# Replacements in a minibinder against UbiX

The target was the archaeal flavin prenyltransferase UbiX.

Target sequence: MDIMRILVVISGASGLEYGKRLVEEMKKMRIDMKVVVSSGAKKVAEAENTELPKADYQENDFSCPYASGSNPPDAVVIIPCSLKTLGEIANGVGNSLITRASEVALKERKKLILVVRETPYSLITIRNMESVTLAGGVILPATPGFYGKPKTVEDMIDFVVARVLDQLAIRHDLSKRWKG

Starting minibinder: SRARELLRQLEEMVENGADYDEFFEVSWELMMTVNSAEVMRLLLRLMIAVYEGDYERAEEIIDEIWEELS

This is the structural model for those sequences.
């Protein structure tokens, strides 16, 4: 069985619960993951009285092996991804572990998944999303548009997390809960 | 399929000049419905074309999405 190595990043946007749920599910699956929490995510968590997963690395900690092209992770997942982080990645700017690992993922042709919440988007945001997709990244919207007709907030969160796991090609049973 | 149904809605909106907010909401629902990176990329380009008022380009992109879904 292949051991996937995943960097999970929780950045400063509404929807921190998506990141928490993904981390919880990956722990259950025994996936080899490392967690980074941005300073923006800490501010959002404080404002929302939300607990965050324990971080394995701080956002300025370049000792993380995934900051190097010689030892890339199999995937970087940013969930939720702030519009600031999206813009930095799309334009090749920023000096954090988050932006560095994302660039390494794109350069080494590894998976980069950005879970973006918030509508309506400005044209600038849509162009940043397009730039990331042209570079090989994947944009997953976490916006309400409920094909599966979720009945609870937890159903919405599970739907998005299931979509992330699908993009990672990780087997899971979250979709069965939706069929309900 | 739901993806095809949503795409028909987007096509009608392009033809009839529907509200941008509604167009983007339907576009996001379609992005959540599909697993194809190519369709997701095309949807982002479609939103840009509609925002810019380039409806000829929007129709071309819709045709490309139809091919990807077939």

Every structure here, and every gain, loss or tie, was computed rather than measured.

## R2V+M31L+M32I+I48V

The first mutant, R2V+M31L+M32I+I48V, came out about level with the starting design, which remained the running best. In the binder's second helix, L31 still lay against target P141 but lost the backbone hydrogen bond to target R163, while I32 kept its own. In the third helix, the shorter V48 no longer reached target L123 or E130. In the first helix, V2 settled against target Y147 and W178. These gains and losses may have cancelled out.

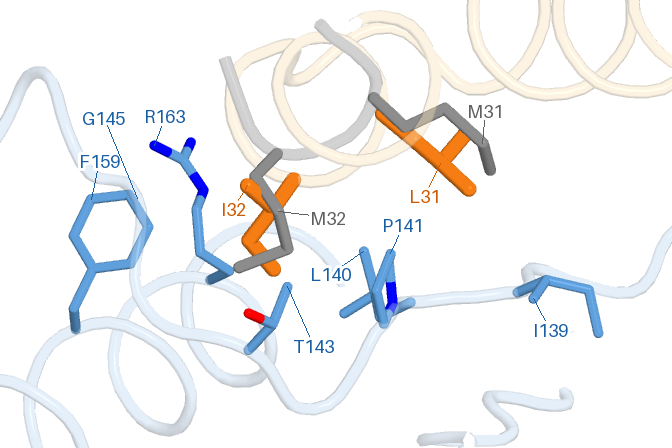
M32I and M31L near target residues including P141, F159 and R163, with old side chains in gray, new ones in orange and the target's in blue. Only one of the repeated predictions is pictured each time, with dashes for its possible hydrogen bonds; the description keeps to bonds found in a majority of the models.

## R45K

The calculation was essentially indifferent to R45K, and the running best stayed as it was. Arginine, on the binder's third helix, had formed a salt bridge with target E130. Lysine kept the positive charge and still touched E130, but without the bridge. So that exact pairing seemed dispensable, at least with a positive side chain nearby.

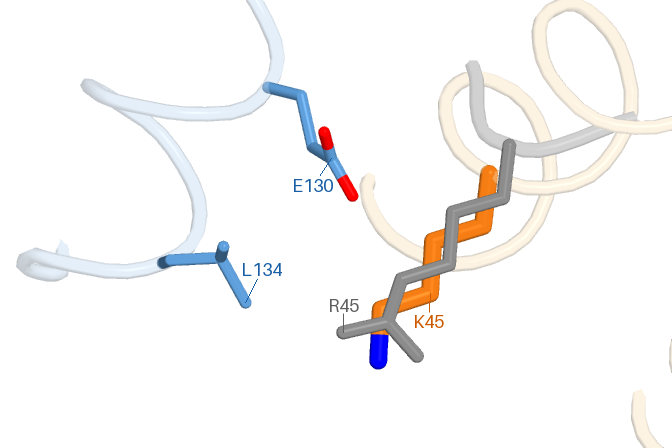
R45K beside target E130 and L134.

## R57K

R57K, the same chemical swap in the binder's fourth helix, was favored by the calculation and became the running best. Neither side chain made lasting contact with the target. Binder F24 did pick up target Y121, but the contacts offered no direct explanation for the gain.

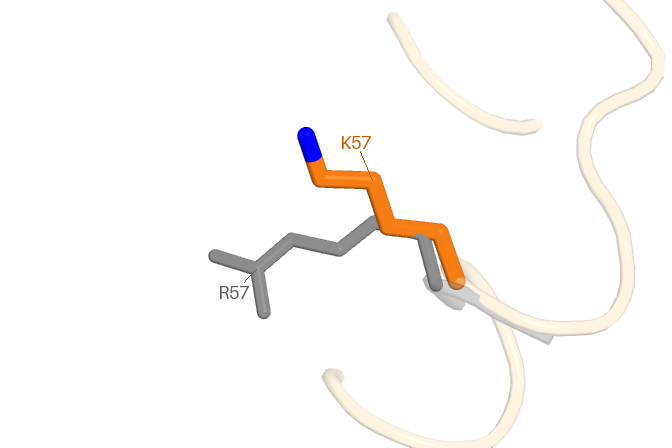
R57K, with no target residue close enough to draw.

## M31F

With M31F, in the second helix, the calculation favored the mutant, and it was carried forward. Methionine had rested on target P141, with a backbone hydrogen bond to target R163. Phenylalanine gave up that bond but covered both I139 and P141 on a target strand, where a broad, rigid ring plausibly suited the nonpolar surface. The surroundings shifted too: binder W28 gained target Y121 and binder M32 gained target Y147, while binder F24 left target Y121 and I126.

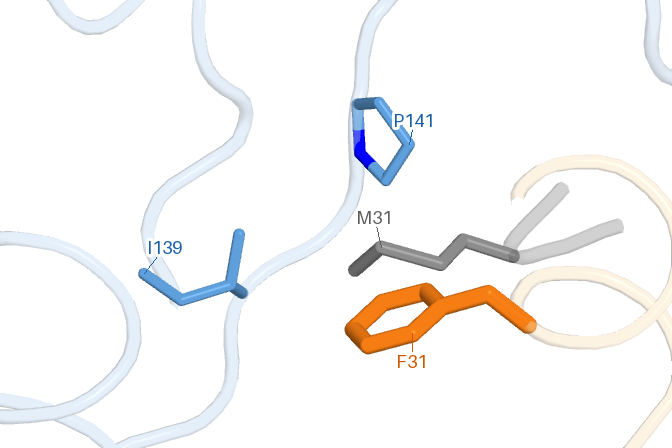
M31F with target I139 and P141.

## R41A

Next came R41A in the third helix, which made little difference and was not kept. Arginine had leaned on target T133 and L134, whereas alanine only grazed T133. Binder L44 gained contact with that threonine, perhaps compensating. Apparently neither length nor charge was essential at position 41.

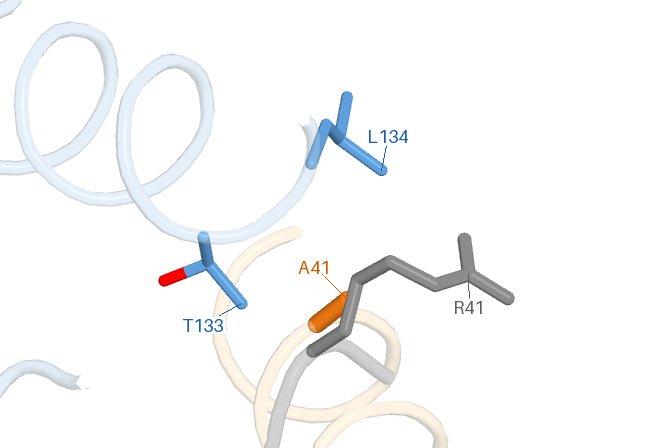
R41A facing target T133 and L134.

## L10A

L10A, in the first helix, was disfavored by the calculation and dropped. Neither residue had a steady hold on the target, yet the interface changed. Binder W28 lost target Y121 and P141, and binder I48 lost target L123, although binder F24 made new contacts. One possible reading is that leucine supported the binder's own fold and so helped position the helices facing the target.

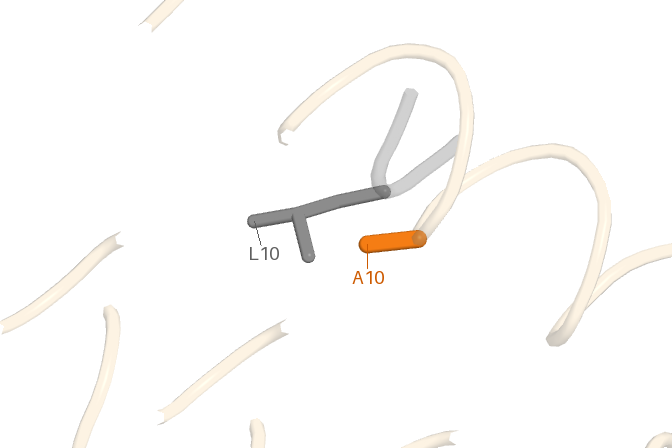
L10A, with no target residue within drawing distance.

## F31W+I48T

The calculation strongly disfavored F31W+I48T, leaving the running best unchanged. Notice that W31 kept the contacts with target I139 and P141, and even added a hydrogen bond to the I139 backbone. T48 also made a hydrogen bond, to target E130, but let go of target I126 and R127. A small polar residue may have been a poor substitute for isoleucine's nonpolar bulk, though the larger ring at 31 could have shared the blame.

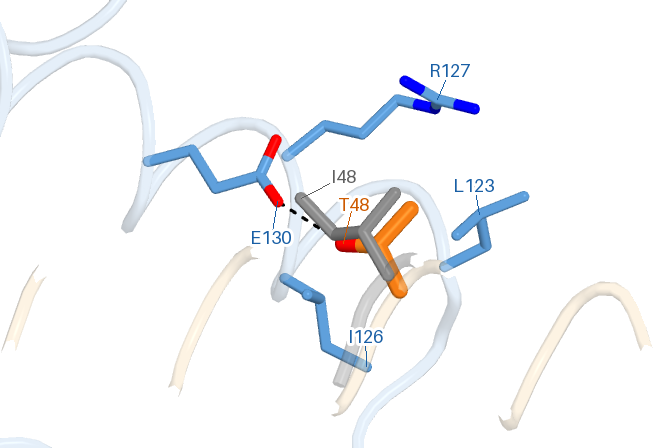
I48T among target L123, I126, R127 and E130.

## Y51H

Y51H, farther along the third helix, was disfavored and set aside. Tyrosine had spread across target S122, L123 and I126 and formed a hydrogen bond with the backbone of target Y121. Histidine retained only L123. The smaller, more polar ring probably covered too little of this largely nonpolar patch.

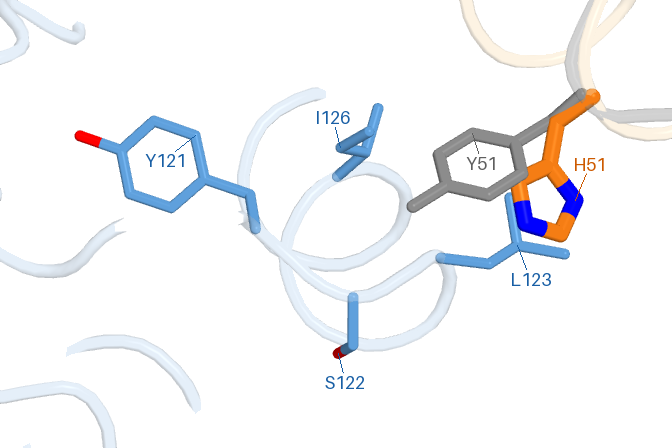
Y51H alongside target Y121, S122, L123 and I126.

## E52F

At the neighboring position, E52F was strongly disfavored by the calculation, so glutamate stayed. It had formed a salt bridge with target R127. Phenylalanine lay against target L123 and R127 but offered no countercharge. Meanwhile binder I48 lost target L123, and binder Y51 lost target S122 and I126. The ring likely cost a useful charge pair and disturbed its neighbors as well.

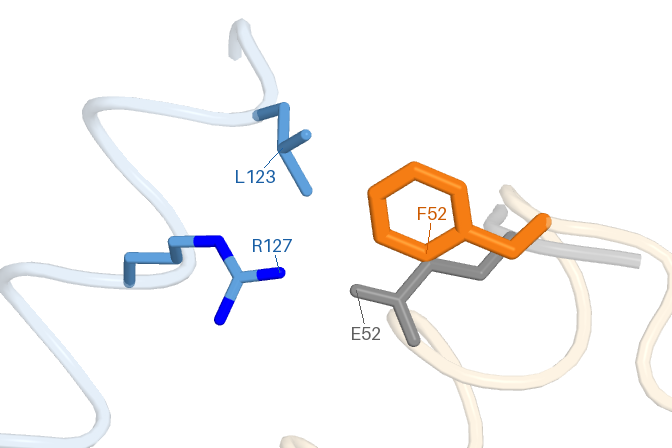
E52F next to target L123 and R127.

## W28S+M32Q

Back in the second helix, the calculation heavily disfavored W28S+M32Q, and the pair was discarded. W28 had nestled against target Y121, M129 and P141, and M32 against a patch including target L140, P141, Y147 and F159. The mutant could not be placed reliably on the target, so there were no new contacts to interpret. Trading large hydrophobic side chains for polar ones presumably removed an anchor, although their separate roles were not resolved.

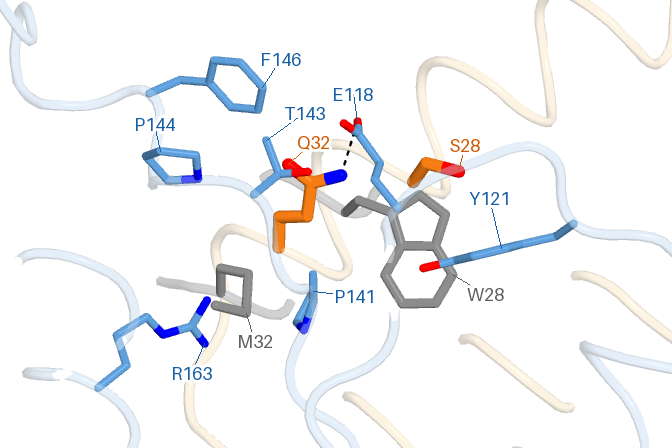
M32Q and W28S, shown with target residues including Y121, P141, F146 and R163.

## A37N+R41A+L43T+Y51M

A37N+R41A+L43T+Y51M, all in the third helix, was favored by the calculation and became the running best. Where alanine had made no lasting contact, N37 formed hydrogen bonds with the backbone of target T133 and G137. An amide is well suited to the backbone groups exposed where a helix gives way to a loop.

A41 sat against target T133 and L134, and position 43 stayed out of the interface. M51 lost tyrosine's hydrogen bond but, unlike the earlier histidine, held both target L123 and I126. The N37 bonds are a tempting explanation, but only R41A had been tried alone, with little effect, so the credit belonged to the group.

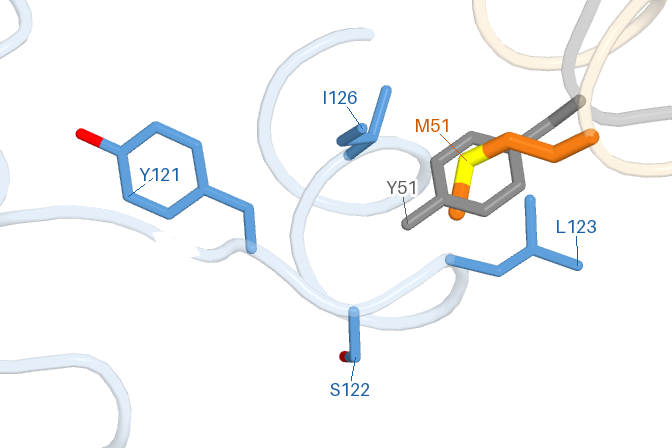
Y51M with target Y121, S122, L123 and I126.

## W28L+M32Y+N37T+E52Y

The mutant W28L+M32Y+N37T+E52Y was disfavored by a wide margin and went no further. L28 kept target Y121 and P141 but lacked tryptophan's reach to target I126, M129 and F146. T37 merely brushed target T133, without asparagine's hydrogen bonds. Y52 exchanged the salt bridge to target R127 for a hydrogen bond, while Y32 preserved the backbone bond to target R163. With so much changed at once, no single replacement could be blamed.

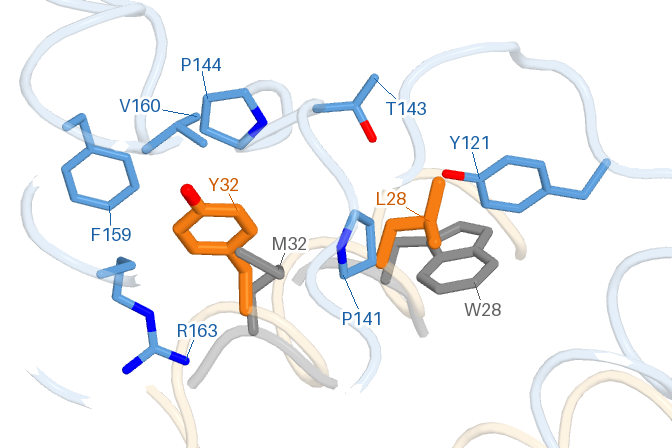
M32Y and W28L near target residues including Y121, P141, F159 and R163.

## M47E

The calculation disfavored M47E, in the third helix, and the running best kept its methionine. That side chain had rested against target I126, which glutamate hardly reached. A charged group was probably unwelcome beside this nonpolar residue.

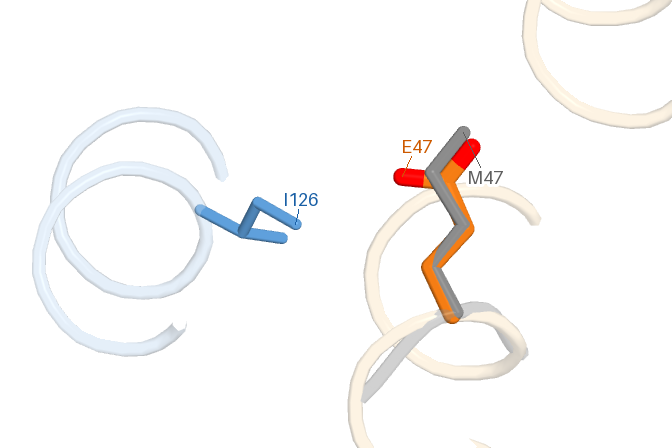
M47E beside target I126.

## A41T+I48V

A41T+I48V was strongly disfavored and was not adopted. T41 only skimmed target T133 and L134, and binder N37 lost its hydrogen bonds to the target backbone. V48 lost target I126 and E130.

Recall that valine at 48 had appeared in a neutral combination, and that the long arginine had been tolerated at 41. Perhaps threonine's branching near the backbone upset the close approach that N37 needed, but the shorter valine could also have mattered here.

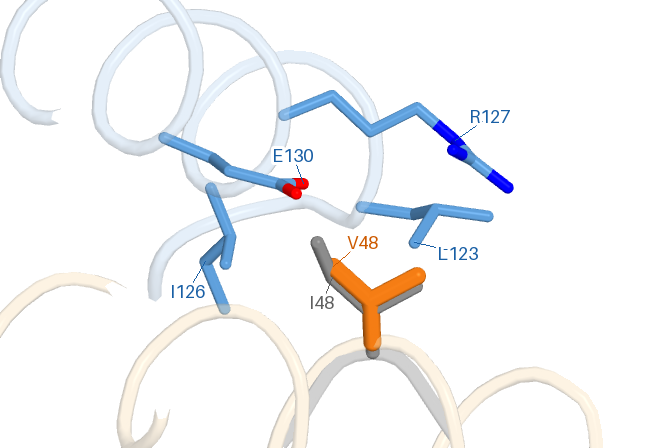
I48V among target L123, I126, R127 and E130.

## S36T+A49N

The calculation favored S36T+A49N, making it the running best. Position 36 lay in the loop before the binder's third helix, and position 49 within that helix. Neither engaged the target steadily before or after, so the contacts did not explain the gain.

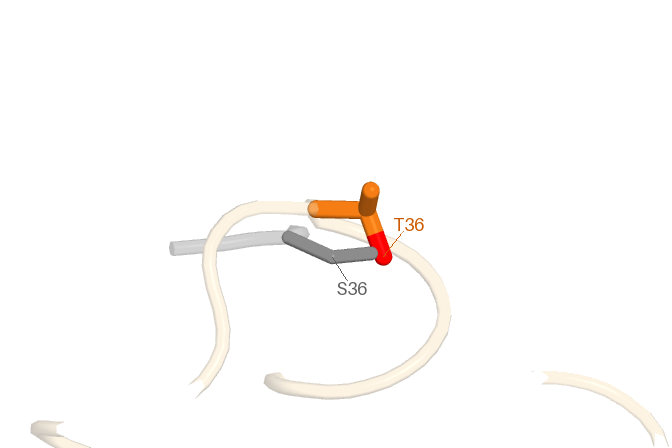
S36T, with no target residue near enough to show.

## M31F+S36T+A37N+R41A+L43T+A49N+Y51M+R57K

Together, these retained replacements gave the best design overall. The calculation strongly favored it over the start, and its interface was predicted with confidence.

Final design: SRARELLRQLEEMVENGADYDEFFEVSWELFMTVNTNEVMALTLRLMINVMEGDYEKAEEIIDEIWEELS

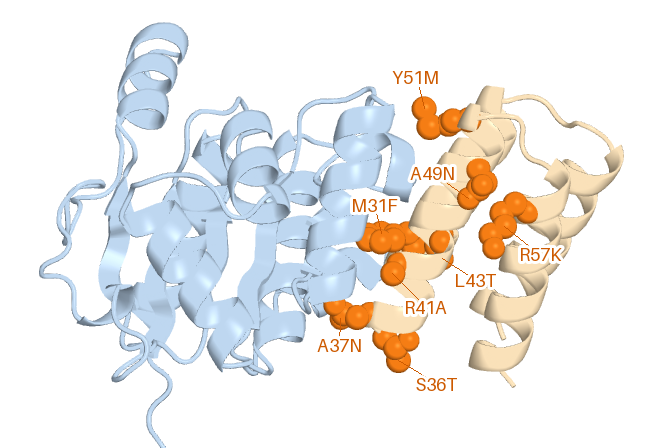
The whole final complex, with the target in pale blue, the binder in pale orange and side chains that differ from the start as orange spheres.

So what did this target want from a binder? On the binder's second helix, the predictions favored large hydrophobic side chains around target P141. W28 reached across to target Y121, I126, M129 and F146, F31 covered target I139, and M32 met target Y147 while its backbone bonded to target R163. Of these, only phenylalanine at 31 was supported by a single replacement.

On the third helix, they favored a nonpolar face, with L44, M47, I48 and M51 gathered around target I126. Position 51 seemed to need enough reach to cover both target L123 and I126, which tyrosine and methionine had. Polar partners flanked this face. At one end, N37 bonded to the target backbone at T133, G136 and G137, with a small A41 close by. At the other, acidic E52 paired with target R127. Binder R45 paired with target E130, although lysine served about as well.

The predictions went against an aromatic ring at 52, glutamate at 47, histidine at 51 and trimming L10 to alanine. They also went against combinations that shrank W28, or that shrank I48 alongside F31W or A41T. And because some favored replacements never touched the target, positions outside the interface deserved attention too.